A patch made largely of loops poses an awkward chemical problem: a binder must cover scattered nonpolar side chains while satisfying the charges and exposed backbone between them. Here the patch belongs to 7-carboxy-7-deazaguanine synthase (QueE) from Hyperthermus butylicus.

Target sequence: MSRSARRKTSALNTVLRVVEVFASIQGEGPFTGTYSVFVRLAGCNLRCPFCDTRYAWSLEAGKPLGVEELVEEIARYEPSLVVITGGEPLLQRHPLNSLVEGLESLGLRVQLETNGILPAPARDEQLWRVYHVVSPKDVPVRVPGAKLHPSWVDYARATGRAWFKFLVANEQHVREVAEYVAKLGIPRSRVYIMPLTPEKLDMKELLELHSRIASLAVKWRLNFSPRLHLLVQLP

Starting design, an 88-residue helical minibinder: SDEFKKRFEEVVRKMEELIRRYEETGDEKYLEEALRLAEEAVRLARESGDPELISEALNLLAIVLFLLGRFEEADRVLEEALKIWEEH

Folding the sequences together gives this model.
Amino acid sequence: MSRSARRKTSALNTVLRVVEVFASIQGEGPFTGTYSVFVRLAGCNLRCPFCDTRYAWSLEAGKPLGVEELVEEIARYEPSLVVITGGEPLLQRHPLNSLVEGLESLGLRVQLETNGILPAPARDEQLWRVYHVVSPKDVPVRVPGAKLHPSWVDYARATGRAWFKFLVANEQHVREVAEYVAKLGIPRSRVYIMPLTPEKLDMKELLELHSRIASLAVKWRLNFSPRLHLLVQLP
Amino acid sequence: SDEFKKRFEEVVRKMEELIRRYEETGDEKYLEEALRLAEEAVRLARESGDPELISEALNLLAIVLFLLGRFEEADRVLEEALKIWEEH
Repeated sequence: MSRSARRKTSALNTVLRVVEVFASIQGEGPFTGTYSVFVRLAGCNLRCPFCDTRYAWSLEAGKPLGVEELVEEIARYEPSLVVITGGEPLLQRHPLNSLVEGLESLGLRVQLETNGILPAPARDEQLWRVYHVVSPKDVPVRVPGAKLHPSWVDYARATGRAWFKFLVANEQHVREVAEYVAKLGIPRSRVYIMPLTPEKLDMKELLELHSRIASLAVKWRLNFSPRLHLLVQLP
Repeated sequence: SDEFKKRFEEVVRKMEELIRRYEETGDEKYLEEALRLAEEAVRLARESGDPELISEALNLLAIVLFLLGRFEEADRVLEEALKIWEEH
């Protein structure tokens, strides 16, 4: 059947294409340091040259898993936070809302990671109630076609459950981020700058980059996000 | 020169409005129309010869293809966009 004819079947709402499920520490953003289970969904609507999870780009990289089975698997880890990431998780929005419902019914806290191209959750979606870390790719790294959907700013203002995280390599990038968030009306308390890490940094170089970006965060009065999992060599 | 860029921007603006209409209504006719505009944006970008415009147009086309559930087509389009972007 064509995609236009498949609407509203229960089977379509119960399956996610999943690349991996694993326990680790949330290494980035406002929940840095939290014992987490990561659910990496397949498929991405961008091909960023600096992406460190290229293996999740294609939907075919994902194994189909039932939502109920996935909830049970996640629960066995006893996580303090469930991090839904990918690819771009919002490509699987409908079954993702079902997953969120199952996780919330068990009292599990959920955070979504998104590039923000697809719109923010509507009030009647289960995703409305979870936390979101939005990583726009149009500034400063300027991935073509990666425009942040304006609804994310409205959602953040309405709910207080979204933060914006930007990859930066230098002070010029930080200046661009500062101008961008000011124009959009995003308060500094919701903004993180994070090191844009080249693939081939040794540990000394990685620490030096963290130090430089952290110093810029202080100078510009923005929040700093490490890539803590890289620093402590966890997945 | 800049005439292609202005026309491209107009087509993209109309396409984004149609995607918003789809988001509000759930009516796939808006996505079908957005697909036609996304294809026009790609054609305009290619005629311009501007690699950044071509890559942007291809990424926008992929968004519409994803919304229509045409995932394999979207993946192929995105791979082309990355190749062009890396070359420039």

All structures and binding effects here are computed, not measured.

## Candidate 1: L78M+L82M

Problem: Can flexible methionines replace two leucines on helix 4?

Solution: The pair is predicted to be very harmful. Binder L78 originally rests against target N45 and R47, and binder L82 against target R47, P49 and W57. Afterward, no reliable pose emerges.

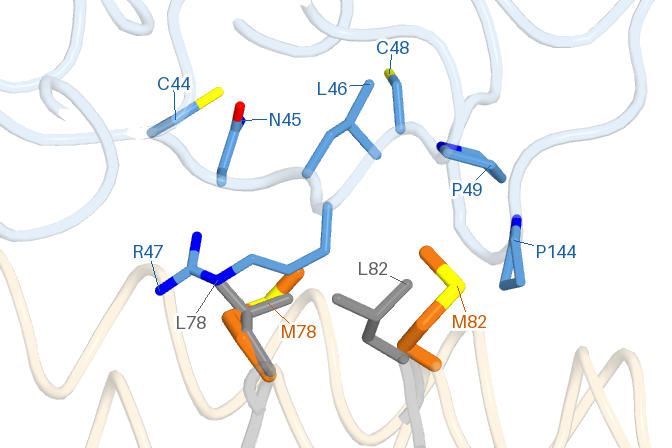
L78M+L82M, with old side chains gray, new ones orange and target residues, including N45, R47 and P49, blue. These views use one predicted model apiece and draw its polar contacts as dashes; the discussion ignores those that don't recur across predictions.

## Candidate 2: R70D+L82M

Problem: What if L82M comes with a loop charge reversal instead?

Solution: The modelled interaction gets stronger, making this the running best. Binder D70 grazes target R6, and binder M82 only brushes target R47, P49 and P144. The pose shifts, moving binder N59's hydrogen bond from the backbone of target P144 to that of N45. This reseating may explain the gain, and L78M becomes the likelier culprit in candidate 1.

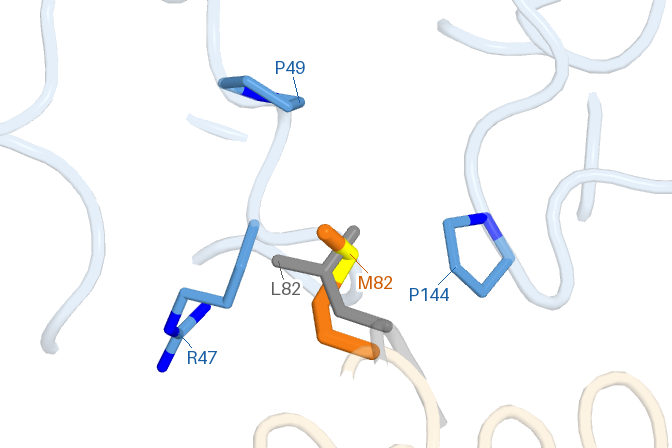
L82M near target R47, P49 and P144, with the old binder overlaid on the new pose.

## Candidate 3: S55A+D70R

Problem: What follows from removing a helix 3 hydroxyl and restoring the loop arginine?

Solution: These substitutions are predicted to be slightly helpful and carry forward. Binder A55 touches target P144 as serine did, while binder R70 has no lasting partner. The contacts don't explain the gain, but the aspartate appears dispensable.

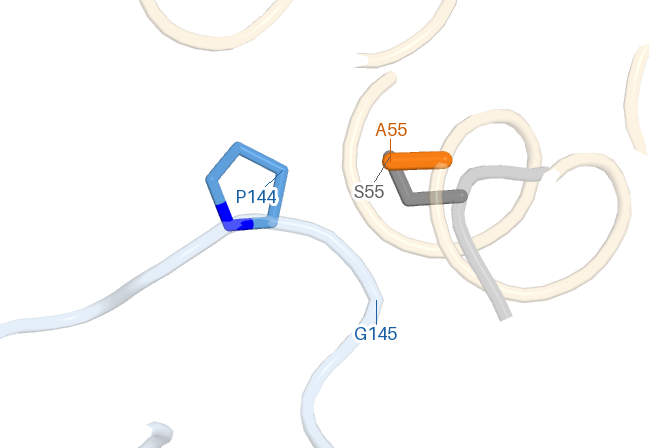
S55A beside target P144 and G145.

## Candidate 4: A55S+A62G+L65Y

Problem: How does helix 3 respond to serine, glycine and tyrosine?

Solution: The modelled interaction gets much weaker, with no dependable pose. Neither binder A62 nor L65 had steady target contact, so the damage may be indirect, perhaps from glycine loosening the helix.

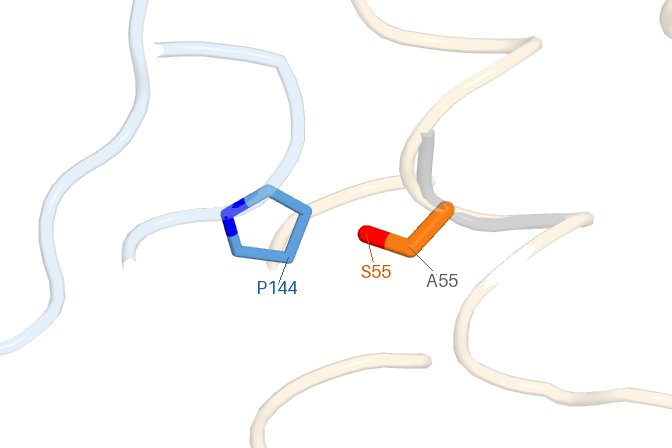
A55S near target P144, with the old binder overlaid on the new pose.

## Candidate 5: R13E+E16Y+A55S

Problem: What if that serine accompanies a charge reversal and a tyrosine on helix 1?

Solution: The trio is predicted to stabilize the complex slightly and becomes the running best. Binder E16 hydrogen-bonded to target H149; the tyrosine lies against target P119 and H149 and hydrogen-bonds to the I117 backbone. A ring with a polar tip plausibly suits this loop, though its contribution isn't isolated. Binder position 13 stays unengaged, and 55 still meets target P144.

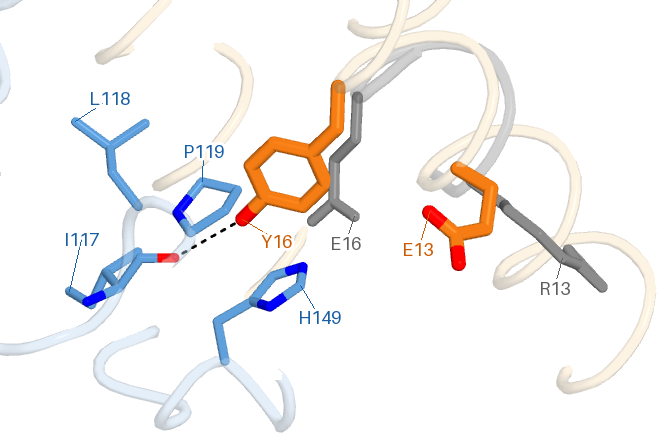
R13E+E16Y with target I117, P119 and H149.

## Candidate 6: E13R+Y16E+F71L

Problem: What about reverting helix 1 and putting leucine at binder position 71?

Solution: This is predicted to be harmful. The tyrosine's contacts give way to the earlier hydrogen bond with target H149, while leucine, like phenylalanine, touches target L59. Losing either ring could contribute.

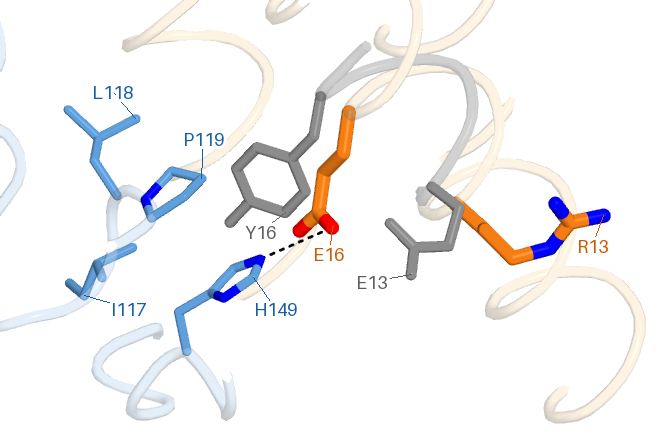
E13R+Y16E with target I117, P119 and H149.

## Candidate 7: S55I+W85V

Problem: Do branched side chains suit these sites on helices 3 and 4?

Solution: They are predicted to destabilize the complex greatly. Binder W85 covered target P49, R142, V143 and P144 and hydrogen-bonded to the R142 backbone. In the shifted pose, both new residues reach only target P144. Lost coverage or crowding by isoleucine may be responsible.

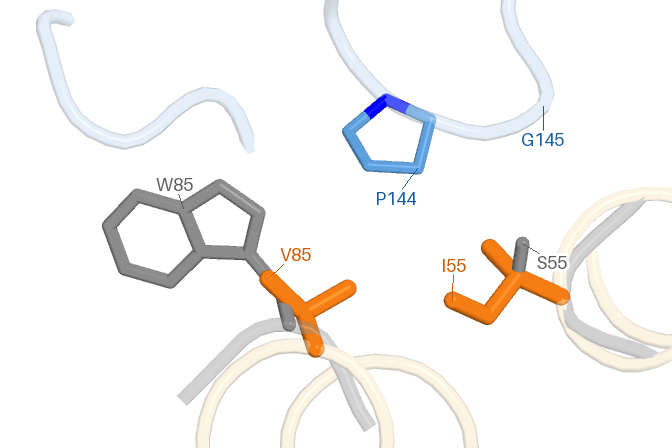
S55I+W85V near target P144 and G145, with the old binder overlaid on the new pose.

## Candidate 8: E13R+Y16E+D75A

Problem: Can the helix 1 reversion combine with removing a charge from helix 4?

Solution: The modelled interaction gets far weaker, and the binder cannot be placed reliably. Alanine cannot keep binder D75's salt bridge to target R47. Candidate 6 shares the reversion and suffers less, suggesting that this bridge matters.

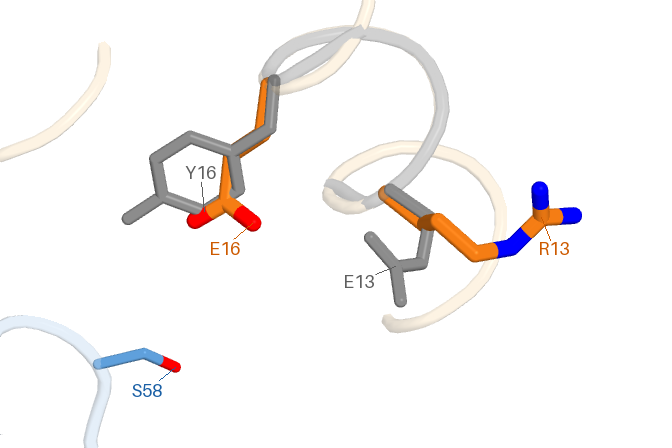
E13R+Y16E with target S58, the old binder overlaid on the new pose.

## Candidate 9: E13R+Y16E+I63M

Problem: How does the same reversion fare with methionine on helix 3?

Solution: It is predicted to be very harmful. Binder I63 nestled against target N45, L91 and L118; methionine meets target L91, R93 and L118 in a different pose, where binder E16 merely skims target H94. Isoleucine's compact branching may help seat the helix.

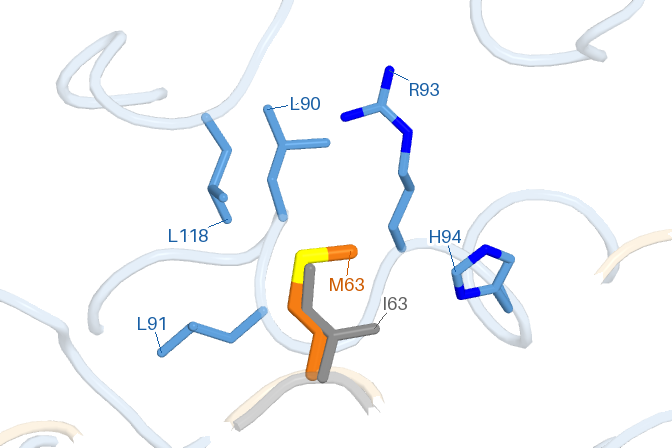
I63M among target L91, R93 and L118, with the old binder overlaid on the new pose.

## Candidate 10: E13R+Y16E+F66Y

Problem: And if the reversion comes with a hydroxyl on helix 3's phenylalanine?

Solution: A large destabilization is predicted, leaving no trustworthy pose. Binder F66 sat against target G43, L59 and L91. Burying a hydroxyl in that greasy spot could add to the cost of losing binder Y16.

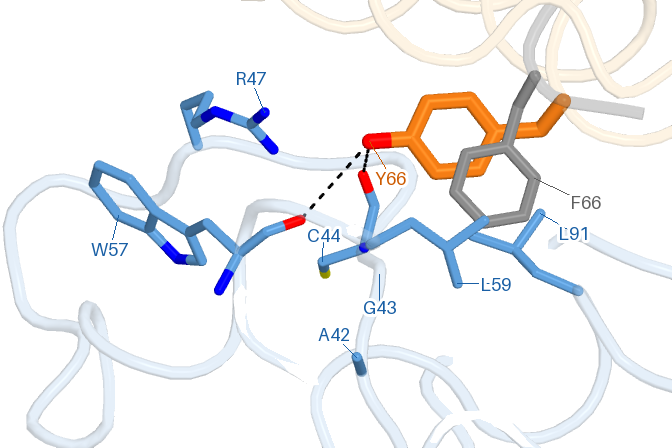
F66Y among target G43, L59 and L91.

## Candidate 11: F71W

Problem: What does a larger ring do on helix 4?

Solution: The substitution is predicted to be helpful and joins the running best. Phenylalanine touched only target L59, whereas tryptophan also reaches target R17 and E60. The broader coverage probably explains the gain, even though binder E72 now approaches the like-charged target E60.

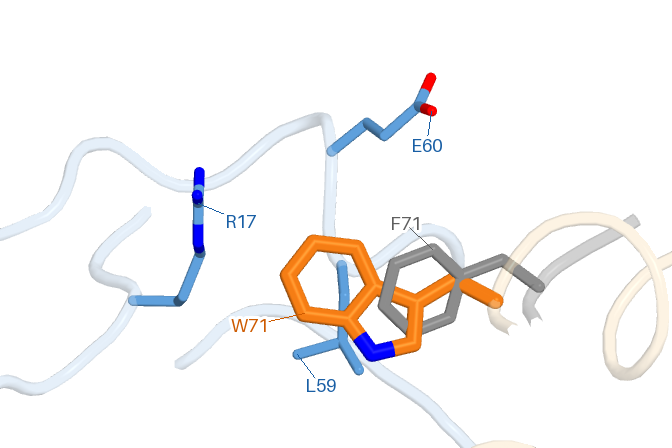
F71W beside target R17, L59 and E60.

## Candidate 12: E52D+E56Y

Problem: What if two helix 3 glutamates become aspartate and tyrosine?

Solution: The pair is predicted to be harmless but no improvement, so the running best stands. Binder position 52 remains unengaged. The tyrosine leans on target G145 and K147, which glutamate only brushed, so extra contact need not bring a gain.

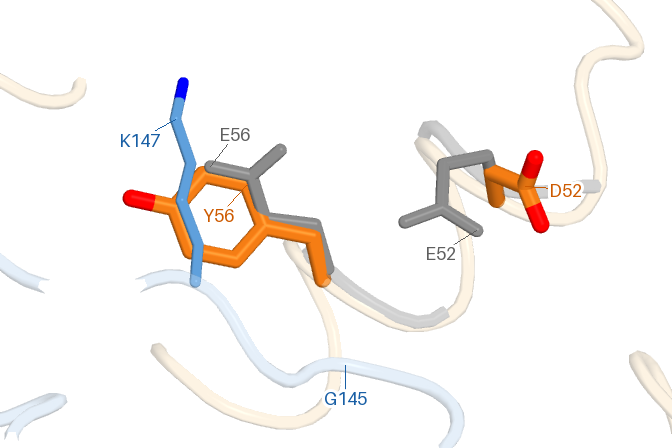
E52D+E56Y with target G145 and K147.

## Candidate 13: E13R+Y16L+W71F

Problem: Can leucine serve at binder position 16 while R13 and F71 return?

Solution: The modelled interaction gets much weaker. The pose shifts, leucine keeps none of the tyrosine's contacts, and phenylalanine retains target L59 but loses R17 and E60. Both losses probably count.

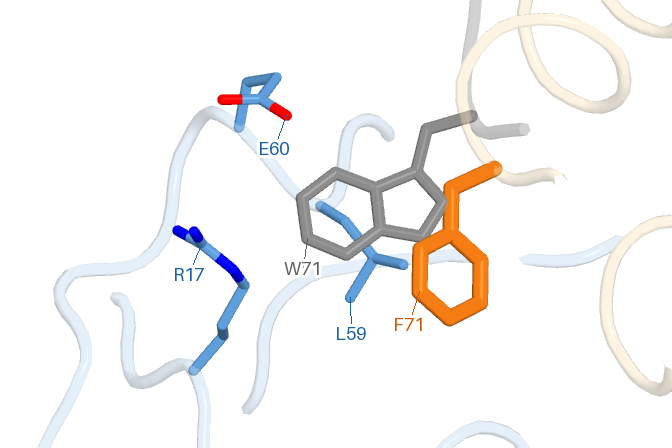
W71F beside target R17, L59 and E60.

## Candidate 14: E56Y+F66L+M82W

Problem: What comes of redistributing rings across helices 3 and 4?

Solution: Predicted stability is essentially unchanged, and the running best stays. Binder L66 keeps phenylalanine's contacts with target N45 and L91 but drops C44 and L59. Binder W82 retains methionine's partners and adds a hydrogen bond to the target R47 backbone, while binder Y56 meets target K147. Gains and losses may cancel.

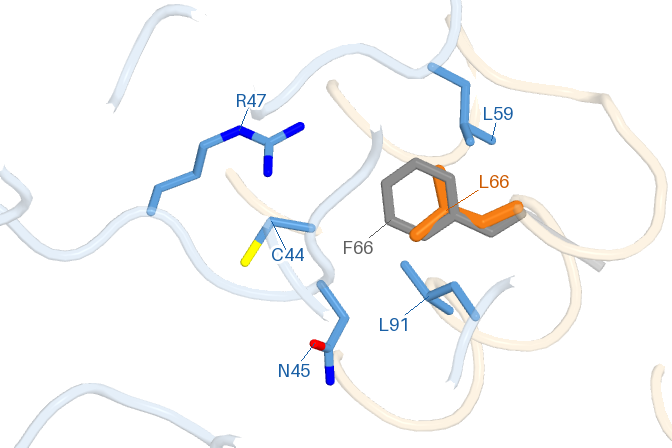
F66L among target C44, N45, L59 and L91.

## What this target wants

The overall best is candidate 11, which carries R13E+E16Y+F71W+L82M and has a far stronger modelled interaction than the start.

Final sequence: SDEFKKRFEEVVEKMYELIRRYEETGDEKYLEEALRLAEEAVRLARESGDPELISEALNLLAIVLFLLGRWEEADRVLEEAMKIWEEH

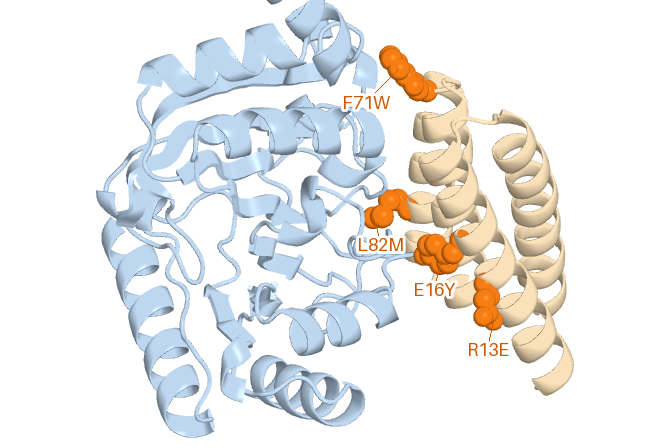
The final complex, with the target pale blue, the binder pale orange and side chains that differ from the start as orange spheres.

The predictions favor broad rings on the binder: W71 across target R17, L59 and E60, Y16 against target P119 with a bond to the I117 backbone, and W85 on target P144. Only W71 is tested alone.

Between them, the favored design sets binder I63, F66 and L78 around target N45, whose backbone hydrogen-bonds to binder N59. Acidic binder residues D75 and E23 pair with target R47 and R93, respectively. Binder position 55 appears to suit serine or alanine, and 82 methionine or possibly tryptophan.

Although the evidence comes from combined substitutions, the predictions discourage shrinking the binder's rings at 16, 71 or 85, removing the charge at 75, putting methionine at 63 or 78, or adding a hydroxyl at 66, where nonpolar leucine seems tolerable.